The target is the protein component of ribonuclease P from Marispirochaeta, part of the enzyme that trims the 5′ ends of precursor tRNAs.

Target sequence: MRKSPTSLSRDERLRRRGDITSLFAAGKSVSGGALRLVYRSNGSDTSRLLVTLRRKFGTAVERNRARRLVKEAYRIQKSNIRSGYDIGFVVYQKSMSYTETAEAMLSLLKRAGLYEN

Starting binder, a helical minibinder of 81 residues: SLEEIFEELKEIKESAGNPEELIQFVMEVRIELGDYDEEIGKKAAKEAAKLLKKYEKGEISLKEVLKELEKKLEELYKENQ

Structure prediction before any mutation:
């Protein structure tokens, strides 16, 4: 089955400083080594995504690739992810394939109770 | 570790930090201390976020934010000796 185009809408991106700090100050967290998931209910119908990296993750090229992979994995799976949450992924491991990224993400979403089969 | 968080705070103070660095710091405090103890990580990140919010409202200076953060982290360090 094909997915609709393309990038996440503005409503699906967590970008405001206050919202980002609130997510990390109040959110629940699960870690799988390669990724960490931080999440909290946001009181709306739309989930919002932040992708960030651990301190001193790597080069600009490595950082951009990691963000792209996580955003793509999220976008492909988002129809199975509960709405109404602010969701942050922190990337720890460099040089993951798309498949490794998607599997790590799915595992964390299931542990957090955010994935709907 | 807590020691790594103190070193990062010192680096921010020495570089005349900016709000984007403080947002990154809130995230890193939660991550690093949360790996050690989830409740301590949340408490520390909540205090850091509160101070950053006061800064954005113009109620305190960036220098005051950094000073208060250092104080709060030192208190947490002593409580967990």

The site spans a target helix running through R17, T21, F24 and A25, neighboring strands bearing R36, T52, L53 and V90, and a basic loop made of R54, R55 and K56. Nothing here is measured in a lab: every structure and every effect is a computed prediction. Each trial makes substitutions in the template, the best design so far, which is at first the starting binder.

## Trial 1: R30L

R30L, in the binder's second helix, is predicted to strongly disfavor binding. In the template, R30 packs against target F24 and hydrogen-bonds to the backbone of target F24 and G27. With leucine, the binder has no reliable modelled placement. Leucine's side chain cannot donate hydrogen bonds, so the likely cause is the loss of an anchor at the end of the target helix.

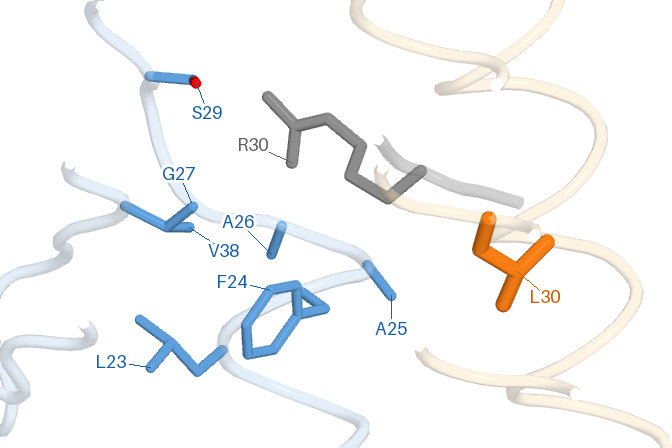
R30L near target F24 and G27, with the variant laid onto the template's pose; in close-ups the old side chain is gray, the new one orange and target residues blue. Throughout, dashed lines are the polar contacts of just the one model drawn; the text goes by what most predictions agree on, which may be fewer bonds.

## Trial 2: R30M+A45L+E56Q

Versus the template, R30M+A45L+E56Q is predicted to bind far worse. It removes R30's hydrogen bonding, enlarges the third-helix alanine lying against target A25, and neutralizes the glutamate paired with target R17. No dependable pose emerges. Losing R30 could be enough, given trial 1, but the three effects cannot be separated.

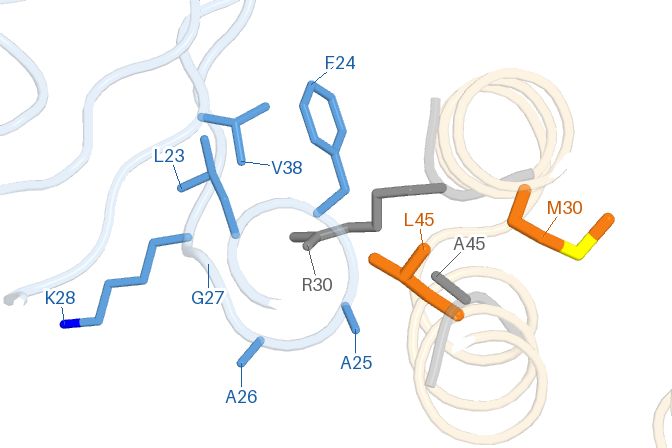
R30M and A45L near target F24, A25 and G27, with the variant laid onto the template's pose.

## Trial 3: E8F

If you make E8F, predicted binding goes up sharply. In the first helix, E8 forms a salt bridge with target R55; F8 packs against that arginine instead, and binder E11 gains a salt bridge with target K56. An aromatic ring can lie along arginine's aliphatic stem or flat charged tip, which may be worth more than an exposed ion pair. E8F joins the template.

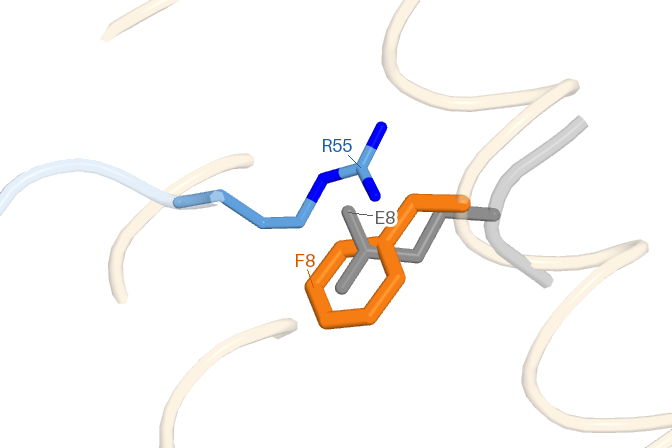
E8F beside target R55.

## Trial 4: M27F

Under M27F, predicted binding is much worse. M27, in the middle of the second helix, packs against target F24 and T52. Phenylalanine keeps those partners and also reaches target V90, so the contacts alone do not explain the drop. Perhaps flexible methionine fits this patch in a way a rigid ring cannot.

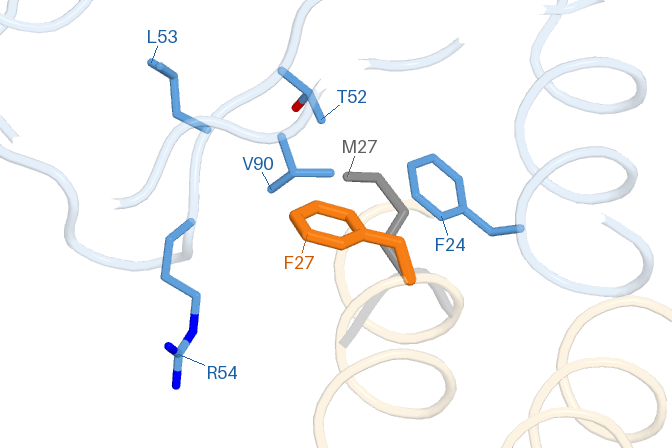
M27F among target F24, T52 and V90.

## Trial 5: F8E+E20Q+K42V

The F8E+E20Q+K42V variant is expected to bind far less strongly than the template. Position 8 returns to a salt bridge with target R55, while Q20 only grazes target R17, where E20 made an ion pair. V42, like the lysine before it, just brushes target A25. Binder E11 also loses its bridge to target R55. Undoing trial 3 probably contributes, though the other substitutions may too.

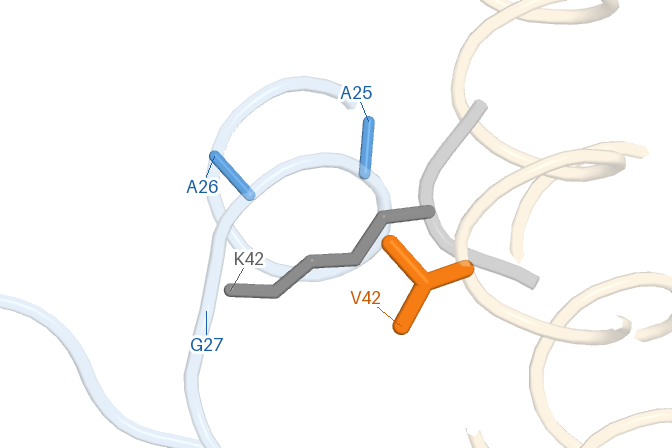
K42V near target A25, A26 and G27.

## Trial 6: A45E

Should the binder carry A45E, its predicted affinity falls steeply. A45 sits against target A25, and with glutamate there the complex has no trustworthy pose. Two facing alanines let helices approach closely, so a longer, charged side chain probably has neither room nor a partner.

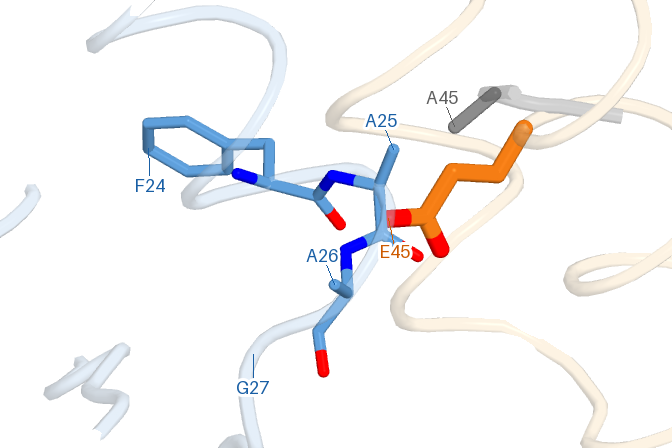
A45E near target A25 and A26, with the variant laid onto the template's pose.

## Trial 7: F8E+R30M+I31L

F8E+R30M+I31L is predicted to weigh heavily against binding. It gives up the ring on target R55 and R30's backbone hydrogen bonds, and reshapes the side chain resting on target R36. The binder cannot be placed with confidence. Since positions 8 and 30 are already known to be sensitive, this says little about I31L itself.

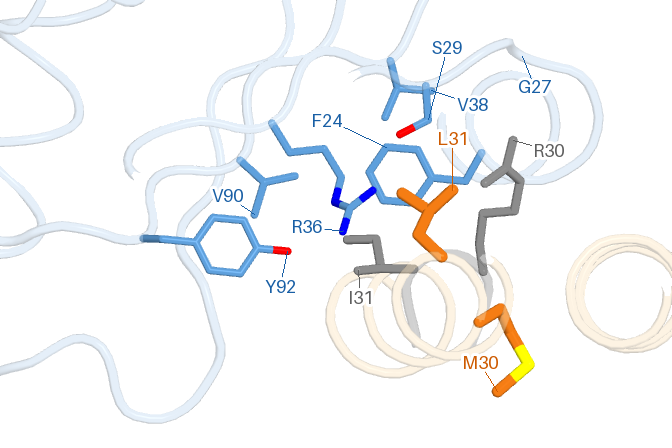
I31L and R30M near target F24, G27, R36 and V90.

## Trial 8: E28M

Compared with the template, E28M binds worse in the prediction. E28, on the second helix, packs against target R55 and hydrogen-bonds to its backbone; methionine keeps only the packing. Binder E4 and E32 gain salt bridges with target R54, but A45 loses target A25 and E56 loses target R17. The carboxylate may help hold the binder in register against the basic loop.

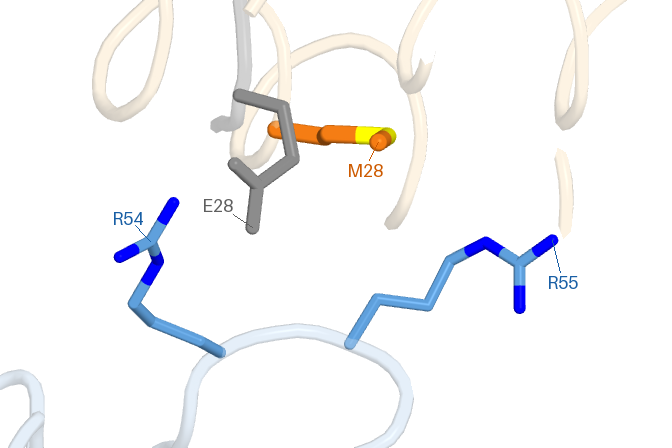
E28M beside target R54 and R55.

## Trial 9: F8M+Q24E+I31V

With F8M+Q24E+I31V, computed binding goes down a long way. M8 does not keep the ring's hold on target R55, and E24 loses the hydrogen bond that Q24 makes to the backbone of target L53. V31 packs against target V90 and Y92 in place of R36, and binder A45 parts from target A25. Any of these changes could be responsible.

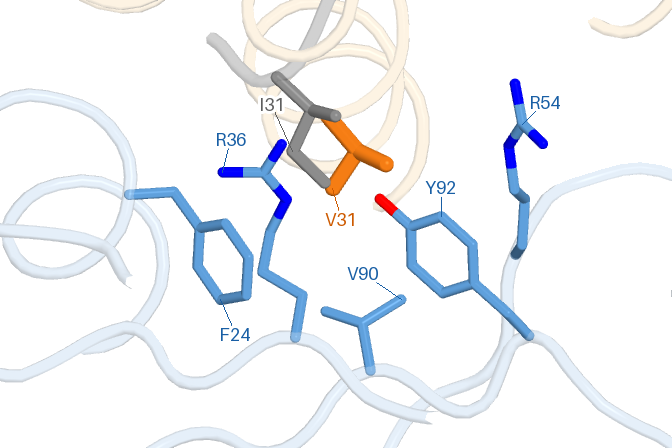
I31V among target R36, V90 and Y92.

## Trial 10: K42L

Under K42L, predicted binding is better. K42, in the third helix, only skims target A25, A26 and G27, whereas leucine packs against A26. Binder I23 also gains target I20 and M27 gains target R54 and V90, although E56 loses its bridge to target R17. A nonpolar side chain of leucine's reach plausibly suits this alanine-rich surface better than a charged one. K42L is carried forward.

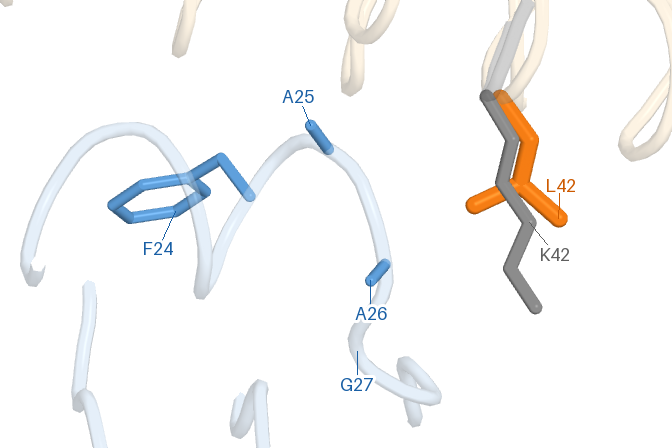
K42L near target A25, A26 and G27.

## Trial 11: K13A+P19A+A48L

The K13A+P19A+A48L variant is modelled as binding far less strongly than the template. Binder positions 13 and 48 make no lasting target contact before or after, and A19 only grazes target R17, against which proline packed. Binder E7 loses its salt bridge with target K56, and E11 its bridges with target R55 and K56. An indirect shift of the first helix is possible, but no single substitution can be blamed.

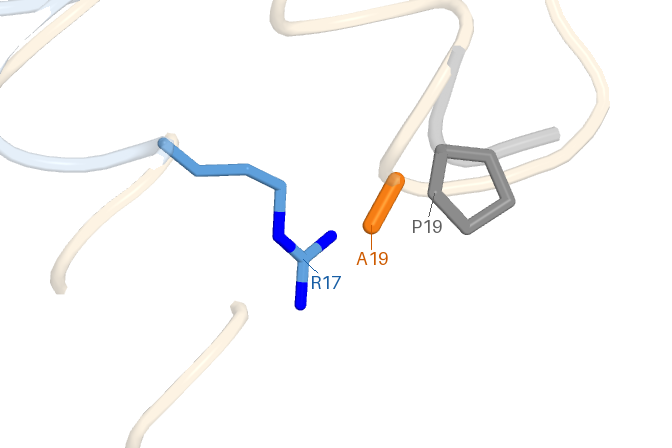
P19A beside target R17, with the old binder laid onto the new pose.

## Trial 12: P19A+I23V+E74K

Should the binder carry P19A+I23V+E74K, its affinity is expected to rise. Here A19 does pack against target R17. V23 keeps target R17 and T21 but gives up I20, and position 74, on the fourth helix, stays clear of the target. Binder E56 regains its bridge to target R17, while M27 loses target R54 and V90.

Smaller side chains early in the second helix may let it settle around that arginine, though no substitution is isolated. P19A also appears in trial 11, so it is not harmful in every setting. All three enter the template.

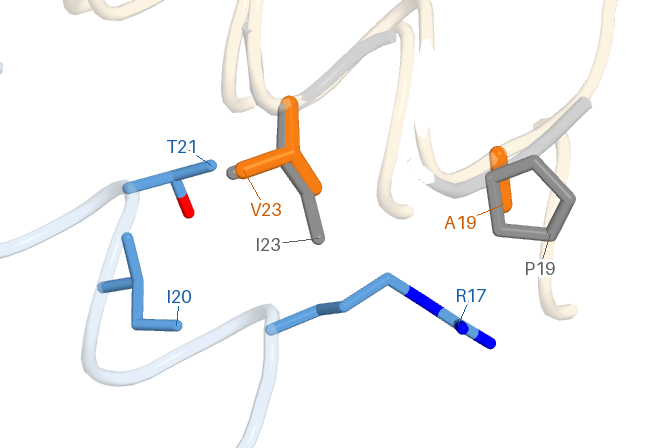
I23V and P19A near target R17, I20 and T21.

## Trial 13: A19D+R30L+E56D

A19D+R30L+E56D strongly disfavors binding in the prediction. It places a charge at a position that packed against target R17, shortens the glutamate bridging to that arginine, and again removes R30's hydrogen bonds. No reliable pose results. R30L alone did the same in trial 1, so the aspartates cannot be judged.

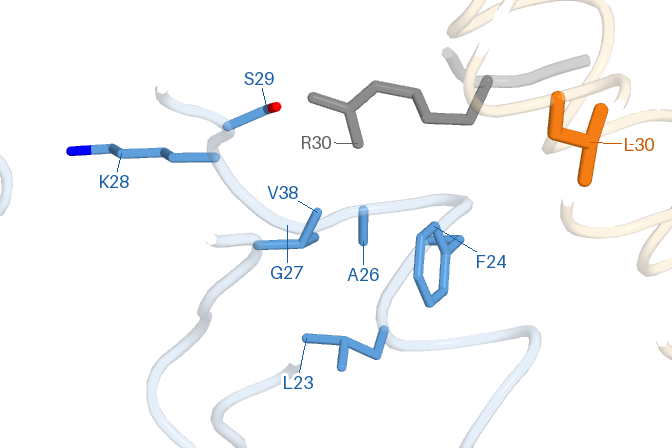
R30L near target F24 and G27, with the variant laid onto the template's pose.

## Trial 14: V29A

Against the template, V29A is predicted to bind worse. Neither side chain at this second-helix position holds a target contact. Yet binder Q24 loses its hydrogen bond to target L53 and I31 moves from target R36 to F24, while D35 gains a hydrogen bond to target Y92. Valine may support the binder's own packing and so position its neighbors.

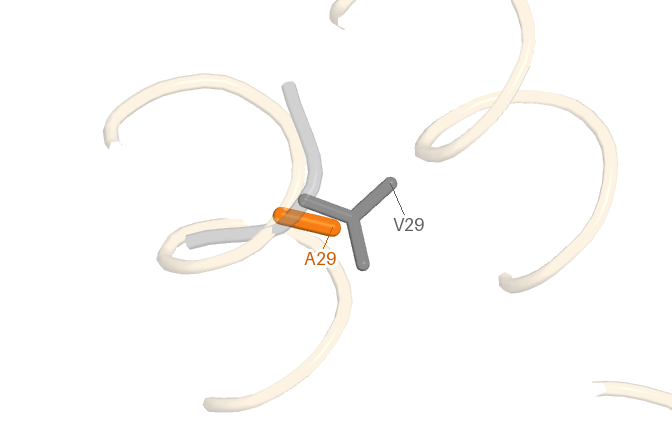
V29A, with no target residue close enough to be drawn.

## Trial 15: E20D

If you make E20D, predicted binding stays about where it was. E20 makes only glancing contact with target R17, while aspartate forms a salt bridge with it, and binder V23 picks up target I20. The new ion pair may add little because it competes with water and binder E56 already serves that arginine. The template keeps E20.

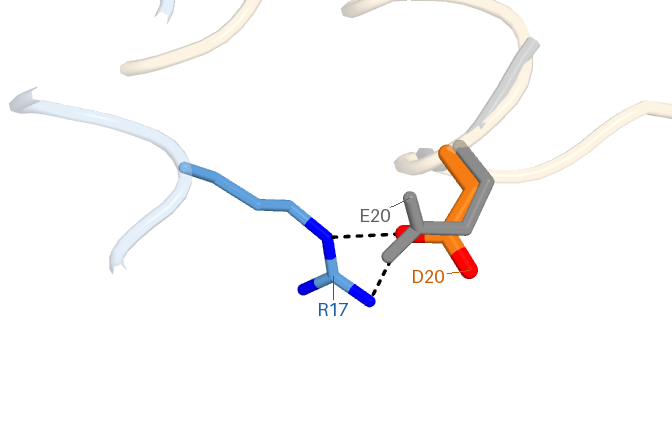
E20D beside target R17.

## Trial 16: Q24L

Under Q24L, computed binding is far worse. Q24 hydrogen-bonds to the backbone of target L53 and packs against target R55; leucine holds neither. Binder E28 also loses target R54, and V23 loses target T21. The glutamine amide probably fixes the second helix against the target strand, a reading that also fits Q24E in trial 9.

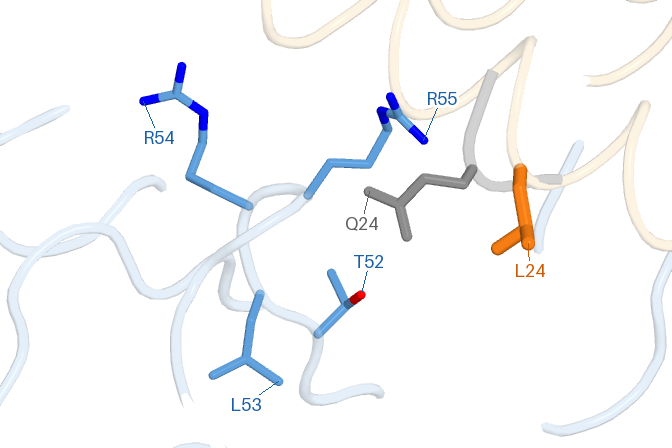
Q24L near target L53, R54 and R55.

## Trial 17: K71E

The K71E variant is predicted to bind about as strongly as the template. This fourth-helix position has no sustained target contact with either charge. Binder E20 and V23 gain packing against target R17 and I20, to no evident benefit. Adding negative charge away from the interface seems to do little here, and K71 stays.

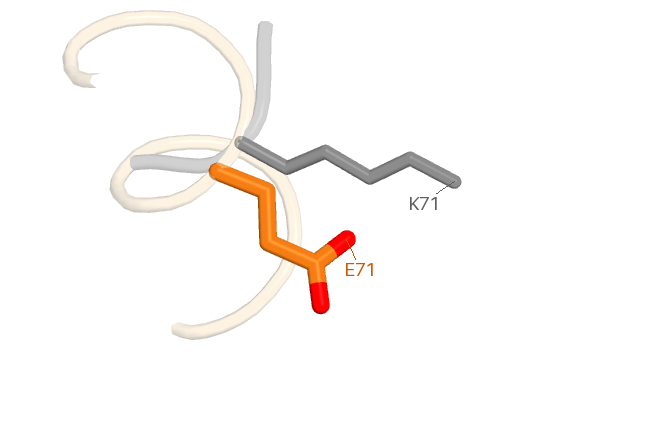
K71E, with no target residue close enough to be drawn.

## Trial 18: F8Y+K46Y+E56Y

Should the binder carry F8Y+K46Y+E56Y, its modelled affinity drops substantially. Y8 still packs against target R55, Y46 skims target A25 as lysine did, and Y56 trades the salt bridge with target R17 for packing. Binder E11, V23 and Q24 lose their contacts with target R55, T21 and L53, respectively. The added bulk may displace the binder, but which tyrosine matters is unresolved.

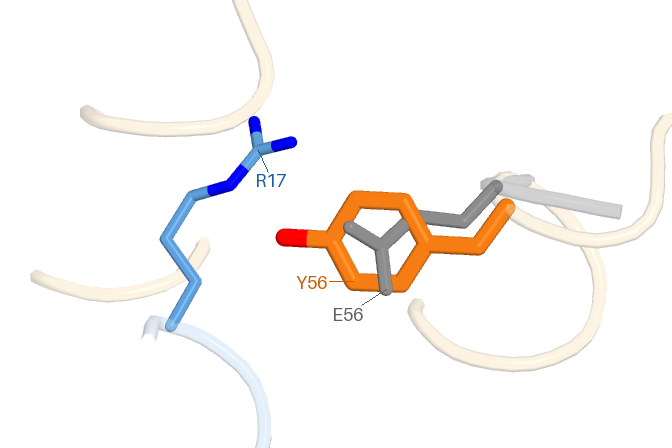
E56Y beside target R17, with the old binder laid onto the new pose.

## Trial 19: K13A+I31V+L76I

K13A+I31V+L76I is predicted to disfavor binding markedly. Binder positions 13 and 76 remain off the interface. I31 packs against target R36, R54 and V90, whereas the shorter valine meets only V90 and Y92. Binder E11, V23 and Q24 again lose their links to target R55, T21 and L53. Both I31V and K13A appear in earlier unfavorable combinations, but neither is tested alone.

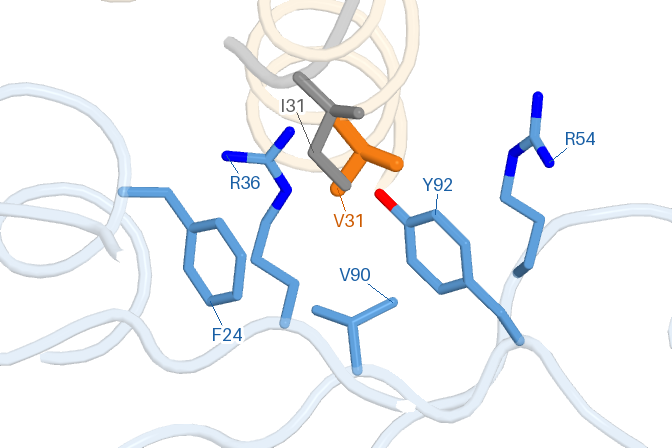
I31V among target R36, R54, V90 and Y92.

## What this target wants from a binder

The best design overall comes from trial 12 and carries E8F+P19A+I23V+K42L+E74K. It is predicted to bind far better than the starting binder, with a confidently modelled interface.

Final sequence: SLEEIFEFLKEIKESAGNAEELVQFVMEVRIELGDYDEEIGLKAAKEAAKLLKKYEKGEISLKEVLKELEKKLKELYKENQ

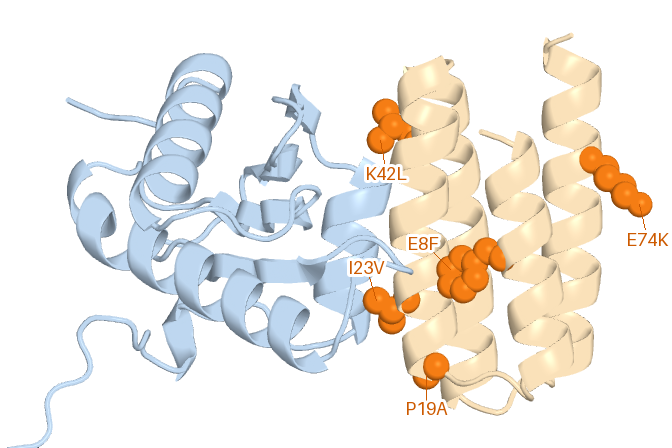
The whole final complex, with the target pale blue, the binder pale orange and the side chains that differ from the start as orange spheres.

The predictions favor a second helix anchored to the target's backbone by polar side chains: R30 to target F24 and G27, Q24 to target L53, and E28 to target R55. A nonpolar replacement at any of these positions lowers predicted binding. Between them, the favored design packs flexible M27 against target F24 and T52, and I31 against target R36, R54 and V90, though the evidence for isoleucine comes only from combined substitutions.

Around this center, the predictions favor phenylalanine at binder position 8 against target R55, leucine at 42 against target A26, and a small alanine at 45 facing target A25. Compact A19 and V23 near target R17 are favored as part of a group. Binder E11, E32, D35 and E56 pair with target R55, R54, R36 and R17, respectively, although another salt bridge to R17 brings no predicted gain.

The predictions argue against removing the backbone hydrogen bonds, putting phenylalanine at binder position 27 or glutamate at 45, and trimming V29, which matters even without a target contact of its own.